The target was a type I restriction modification DNA specificity protein from Fibrobacter, or possibly one domain of it.

Target sequence: MRNTTKNLAFANEFDYICSMSKDLSIIVQLGDVADLLVGYPFRSTCIPGGQGVLTCFLKDVDAGGVLNVLALKRVEGVSPSPSHLASEGDIVFRSRGTSFVAAVVPEVREHILVAAPMILIRVKDGVVLPEYLVWWINGAPGESYFKEHAKGTGIPLISKAVLEKMPLKLPSIEDQQKIIDLVNLNKKEQFLMSEIAIRKNLILEREISNYLESL

Starting minibinder sequence: MSFMDRLLEAYKKLVVVLENPELGEKYIERYAERAEKYGGNPNSEQALRIFEEVVKEIFEEEARE

Folding the sequences together gives this model.
Amino acid sequence: MRNTTKNLAFANEFDYICSMSKDLSIIVQLGDVADLLVGYPFRSTCIPGGQGVLTCFLKDVDAGGVLNVLALKRVEGVSPSPSHLASEGDIVFRSRGTSFVAAVVPEVREHILVAAPMILIRVKDGVVLPEYLVWWINGAPGESYFKEHAKGTGIPLISKAVLEKMPLKLPSIEDQQKIIDLVNLNKKEQFLMSEIAIRKNLILEREISNYLESL
Amino acid sequence: MSFMDRLLEAYKKLVVVLENPELGEKYIERYAERAEKYGGNPNSEQALRIFEEVVKEIFEEEARE
């Protein structure tokens, strides 16, 4: 029963990153660094079809901020403008429900139609990295902001106007990349620690089984 | 070298160590041993120093073979 060192060594990674970034960064509004585009307004029931446009609905971004491109369905009978079509490096934001999360659109061979009320976020060149922005939105800063600003007594909603005003610490591109690299390395570390623990548990179970057989 | 750069460098080395399960087990054990100096609860700077020390030690041992 050994405590993992990751909890003791890096118990509050966000506080560390926030402490470091206050020396370097400006604070901007999200609308200053990205174009926010409300998704395609479906006027009637969707027309499913195997030859239509790949379409991203609220349910296609999970609570962890992952877009499952392989599970996207095609919709026929639509006339989308470029403002509704996401490509690699764009961000889709789940604007309604119990969690408000963003996902970076991965490499895909075709555009993805973004359905309202989702918001497509298109970063401006050379100002903010998409992965950095998603990390900010999905982290403590975004969570606090959305808790404070979500509207409605029924299913909560974050409007385009509210999302545009979200404050964002904006360090240099180099520092954004360092933060992203650290976050990704930490995820890899957690995965590898889990794999070691699983392997040790399997070995222990085998050893106990052998002991019982020897009785 | 900045604190962020130290942290990033240490993390890169840690991932390499953990990709070898035998070395990962050494890291876990040796980190825990050094953390005992702080009652198992080092602060952030103390934890980073232990982290850097243990990773460096493992790398140097592997290089001598």

All structures and binding effects described here were inferred by computation rather than observed in experiments.

The first candidate carried Y11T in the binder's first helix, where the tyrosine lay against target F10, L182, L185, N186 and E189 and formed a hydrogen bond with N186. Predicted binding was flat, and the starting design remained the parent sequence. Threonine reached only target L182 and L185, which suggested that the ring and its hydrogen bond brought little net benefit.

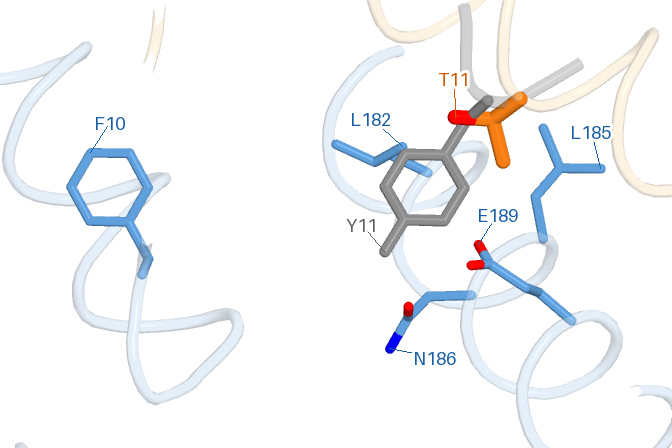
Y11T beside target F10, L182, L185, N186 and E189, with the old side chain in gray, the new one in orange and target residues in blue. These views use one predicted model apiece and draw its polar contacts as dashes; the text counts only contacts that most of the models share.

E22K reversed the charge of a second-helix residue that had no lasting contact with the target. Its modelled binding paralleled that of the parent sequence, which was retained. Lysine likewise found no partner, probably explaining the indifference to charge, although binder Y11 lost touch with target E189, as did binder E25 with target K200.

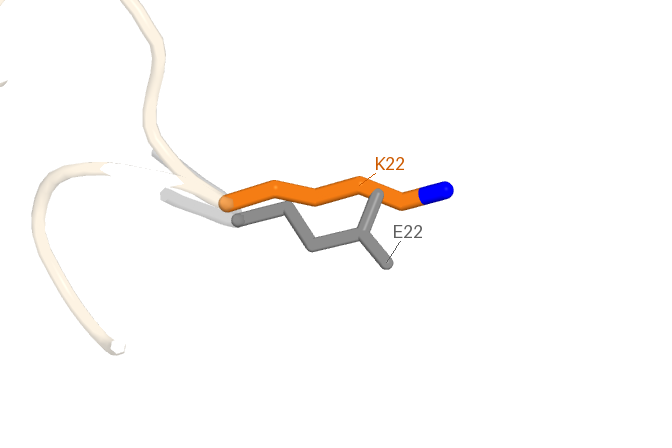
E22K, with no target residue near enough to be drawn.

L7W enlarged a first-helix leucine that rested on target L182. The replacement was predicted to be neutral for binding and was not kept. Tryptophan only grazed L182, while the binder shifted and its M4 met target D175. The larger ring seemed to be accommodated by repositioning, without adding useful packing.

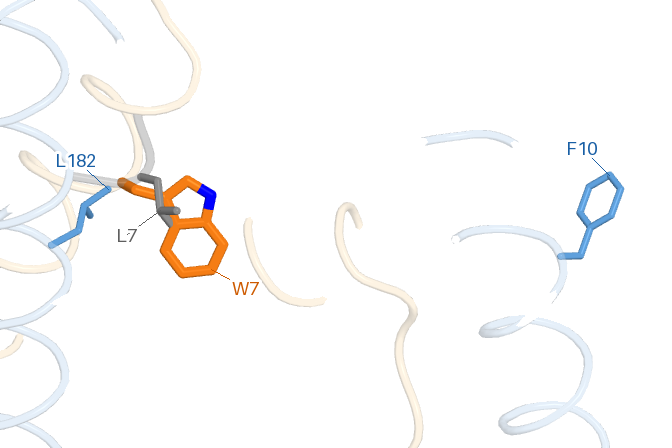
L7W with target F10 and L182.

K12L removed a positive charge from the first helix, where the lysine leaned on target L185. This candidate was computed to be as good a binder as the parent sequence, which stayed in place. Leucine kept the L185 contact, suggesting that either hydrocarbon chain could serve. Binder Y27 and L48 gained contacts with target F10 and Y16, respectively, while binder Y11 parted from target E189.

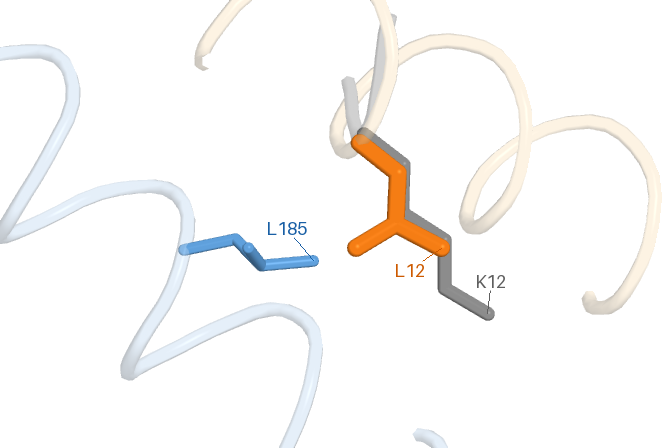
K12L with target L185.

E19M replaced a first-helix glutamate that formed a salt bridge with target K188 and touched target L192. The modelled complex appeared as stable as that of the parent sequence, and glutamate was retained. Methionine preserved the L192 contact without the salt bridge, and binder Y11 again lost target E189. The ion pair thus seemed dispensable, as those exposed to water often are.

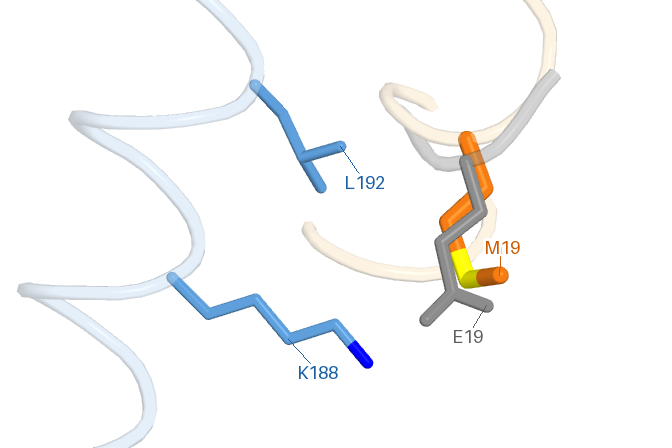
E19M with target K188 and L192.

E25Y introduced an aromatic ring into the second helix, where the glutamate lay alongside target K200. The candidate was expected to match the parent sequence as a binder and was not carried forward. Tyrosine reached target I196 as well as K200, but binder Y11 lost its contact with target E189. The wider footprint apparently gave no net advantage.

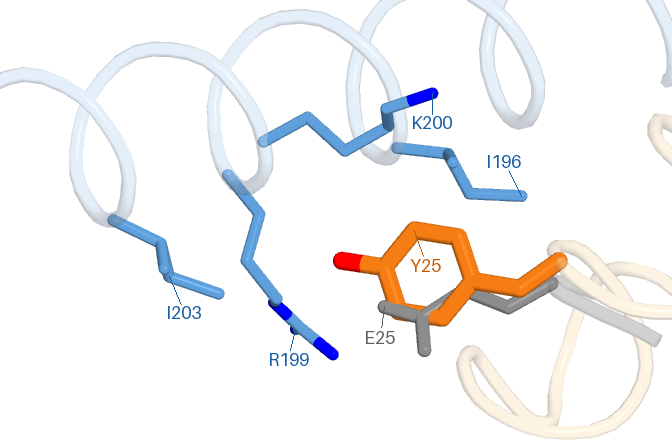
E25Y with target I196, R199, K200 and I203.

S44P altered a third-helix serine that sat against target Y16. Predicted binding went up, and this candidate became the parent sequence. Proline touched the same tyrosine, so no new partner explained the gain. Its nonpolar ring may simply have suited the aromatic surface better than the small, polar serine did.

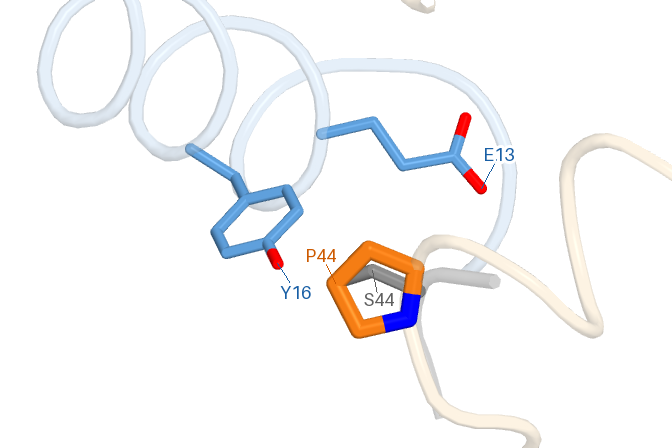
S44P with target E13 and Y16.

On this background, I28W enlarged a second-helix isoleucine that contacted target M193. In computed binding, the candidate underperformed the parent sequence and was set aside. Tryptophan kept M193 and also reached target K6. The rigid indole may have been too bulky for a site that accommodated a compact, branched side chain, despite the added contact.

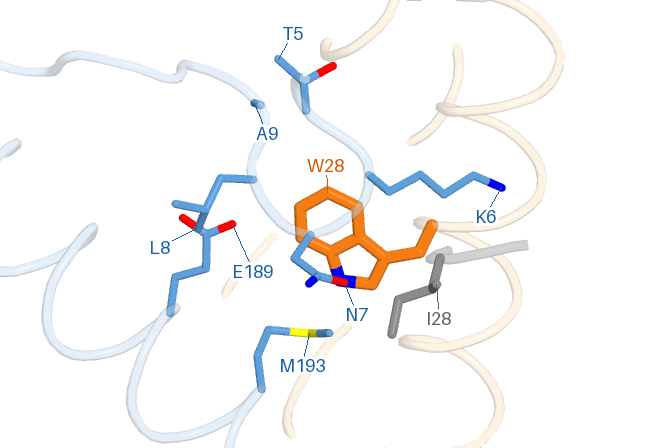
I28W with nearby target residues, including K6, A9, E189 and M193.

Y11K returned to the first-helix tyrosine, which now touched target L185, N186 and E189 and still formed a hydrogen bond with N186. The replacement was a predicted upgrade to binding and joined S44P in the parent sequence. Lysine preserved the L185 contact and the hydrogen bond while adding a salt bridge to E189. Binder K12 also met target L185, and binder Y31 met target F10. Charge pairing was the likeliest benefit, since neither tyrosine nor threonine could supply it.

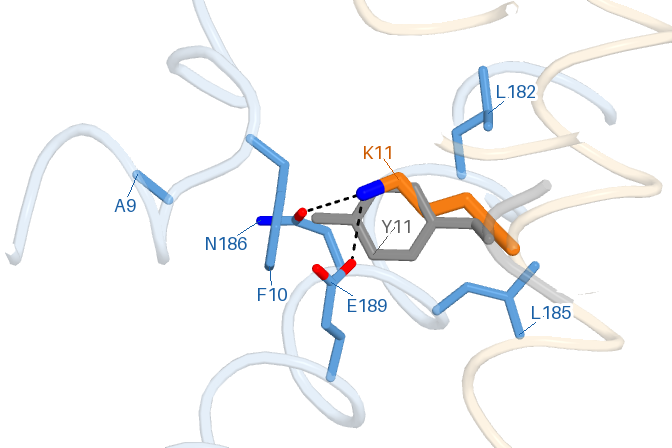
Y11K with target A9, F10, L182, L185, N186 and E189.

M1E placed an acid in the loop at the binder's N terminus, where methionine made no persistent target contact. The candidate was predicted to bind as well as the parent sequence and was not adopted. Glutamate also stayed clear of the interface, which probably accounted for the result, although binder Y31 lost its contact with target F10.

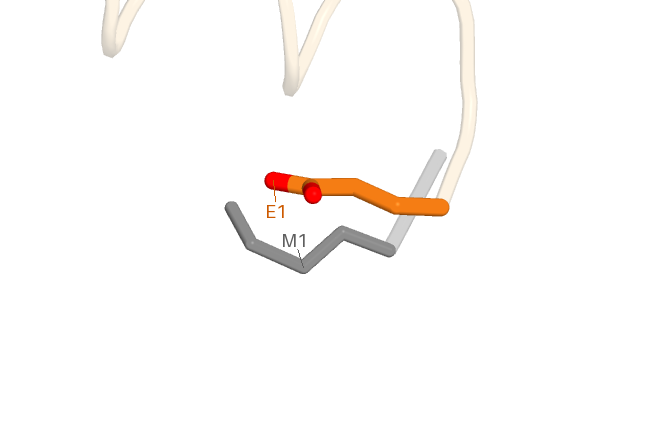
M1E, with no target residue close enough to be shown.

K11M exchanged the first-helix lysine that touched target L185, donated a hydrogen bond to N186 and paired with E189. The modelled complex appeared less stable than that of the parent sequence, so lysine stayed. Methionine lay against the same residues but made neither polar interaction, and binder K12 lost target L185. New contacts from binder L7 and A47 to target F10, and from binder Y31 to target N7, did not compensate. This supported the inference that lysine's charged tip mattered more than its length.

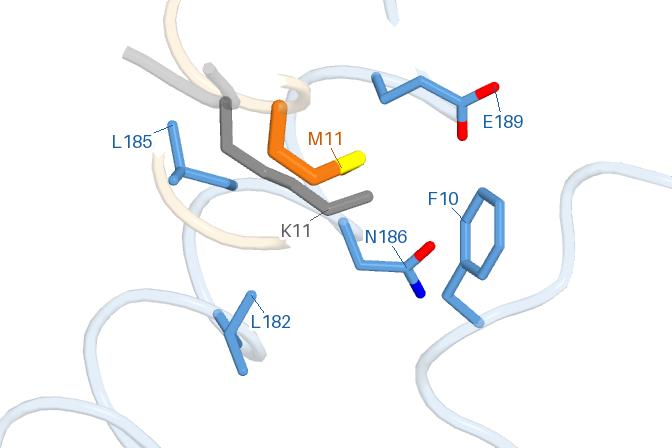
K11M with target F10, L182, L185, N186 and E189.

M4Q put an amide in place of a first-helix methionine that rested against target K178. The parent sequence was expected to remain the better binder and was kept. Glutamine contacted target M20 instead, and the binder shifted: its L8 left target K178, its L7 met target Y16, and its Y31 moved from target F10 to target L8. A nonpolar side chain along the hydrocarbon stem of K178 may have helped seat this end of the helix.

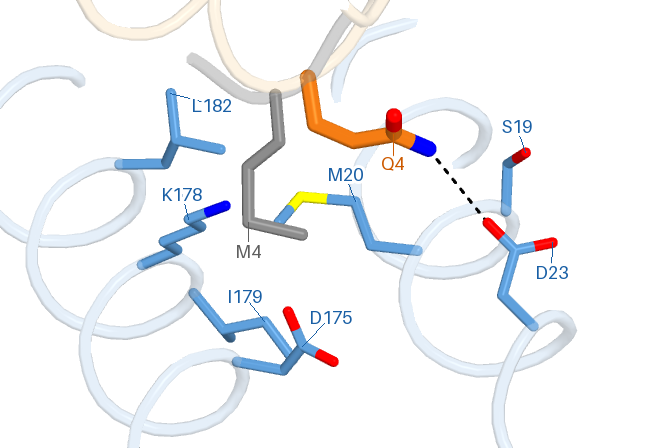
M4Q with surrounding target residues, including M20, D175, K178 and L182.

L7E introduced a charge at the first-helix leucine adjoining target L182. Predicted binding went down, and the replacement was dropped. Glutamate touched target M20 and L182 in an altered pose, with binder F3 trading target Y16 for M20 and binder P44 replacing Y31 against target F10. Since tryptophan had been tolerated here, the likely cost was that of drawing a carboxylate out of water into nonpolar surroundings.

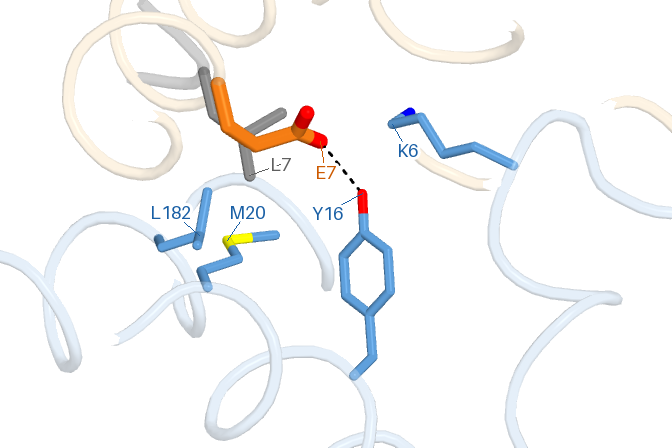
L7E with target K6, Y16, M20 and L182.

V15D replaced a first-helix valine that lay against target K188. Its computed binding fell far below that of the parent sequence, and valine was retained. Aspartate kept the contact and even formed a salt bridge with K188. Among other rearrangements, binder K12 lost target L185 and binder Y31 lost target F10. The ion pair probably could not repay the cost of placing a charge near target L185 and L192 and the like-charged E189.

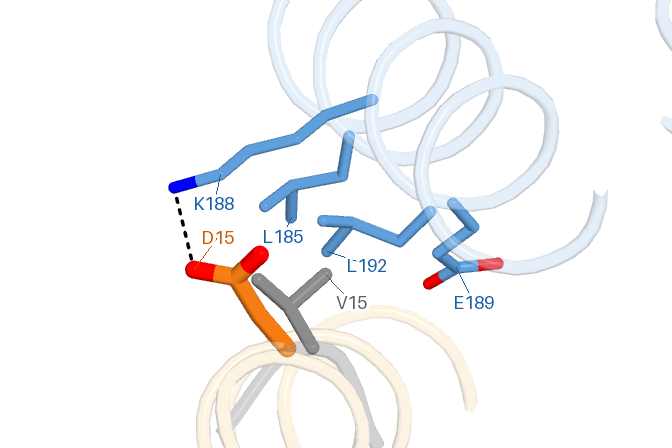
V15D with target L185, K188, E189 and L192.

E25Y was then examined with Y11K and S44P in place, the second-helix glutamate still touching target K200. This time the candidate was predicted to be a worse binder than the parent sequence and was discarded. Tyrosine again contacted target I196 and K200, while binder L7 gained target E13. These contacts did not explain the decline, but the contrast with the earlier neutral result suggested a dependence on sequence background.

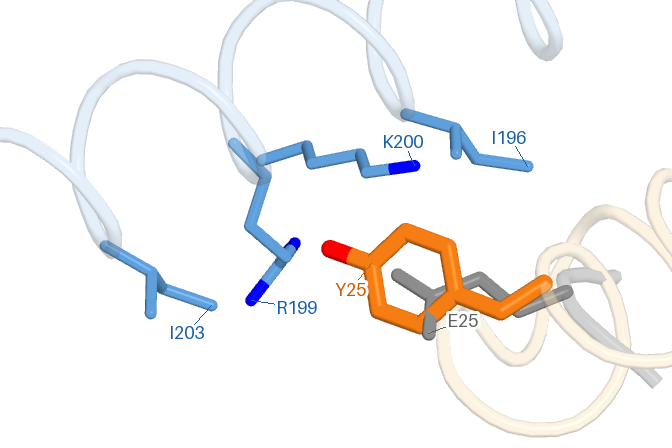
E25Y beside target I196, R199, K200 and I203.

F51M changed a third-helix phenylalanine that, in the current parent sequence, had no consistent contact with the target. The modelled complex appeared more stable, and F51M was carried forward with Y11K+S44P. Methionine only brushed target F10 and E13, and binder Y31 lost its contact with F10. Such light contacts hardly accounted for the gain, though a flexible side chain may have let the helices settle more comfortably.

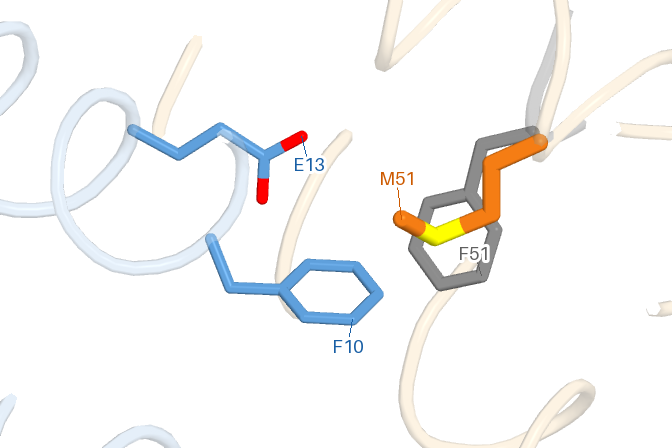
F51M with target F10 and E13.

P44Y replaced the third-helix proline resting on target Y16. The candidate was expected to match the parent sequence in binding, so proline remained. Tyrosine touched target F10 as well as Y16, and in a shifted pose binder L7 also reached F10. Proline's backbone rigidity therefore seemed inessential, and either ring may have offered Y16 more nonpolar surface than serine had.

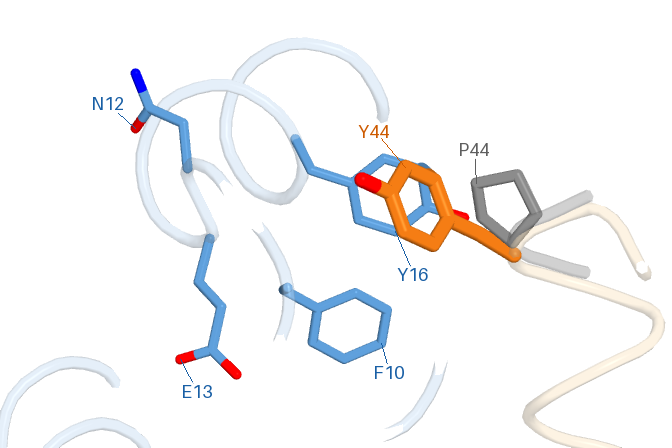
P44Y with target F10, N12, E13 and Y16.

P21L exchanged a second-helix proline that contacted target R199. Predicted binding stayed level, leaving the parent sequence unchanged. Leucine touched target I196 as well as R199, but binder E25 lost a salt bridge with that arginine. The added nonpolar contact and the lost ion pair may have offset each other.

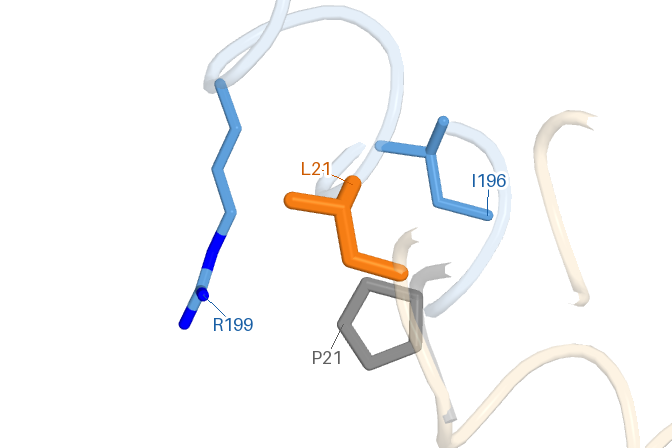
P21L with target I196 and R199.

The best design overall carried Y11K+S44P+F51M. Its interface was modelled with confidence, and its predicted binding was far better than that of the starting design.

Final minibinder sequence: MSFMDRLLEAKKKLVVVLENPELGEKYIERYAERAEKYGGNPNPEQALRIMEEVVKEIFEEEARE

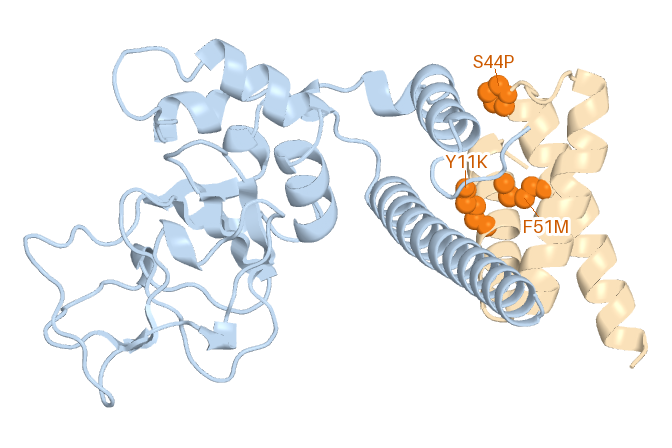
The whole final complex, with the target in pale blue, the binder in pale orange and the side chains that differ from the start as orange spheres.

Taken together, the predictions favored a binder whose first helix laid nonpolar side chains along the target's helices: F3 against target Y16 and M20, M4 and L8 around target K178, L7 against target I17 and L182, V15 against target K188, and L18 against target L192 and M193. Within this face, binder position 11 was best served by lysine, which formed a hydrogen bond with target N186 and, in the final model, salt bridges with target E13 and E189. Binder D5, E19 and E25 paired with target K178, K188 and R199, respectively, although the E19 pair appeared dispensable and D5 was never varied. On the binder's other helices, the predictions favored compact isoleucine at position 28 against target M193 and I196, proline or tyrosine at 44 against target Y16, and methionine over phenylalanine at 51.

The changes to avoid, by the same predictions, were acids at binder position 7 and especially 15, glutamine at 4, loss of the positive charge at 11, tryptophan at 28 and, depending on background, tyrosine at 25. Reaching more target residues was not enough to improve predicted binding, and a new salt bridge appeared to help only where the surroundings also suited the charge.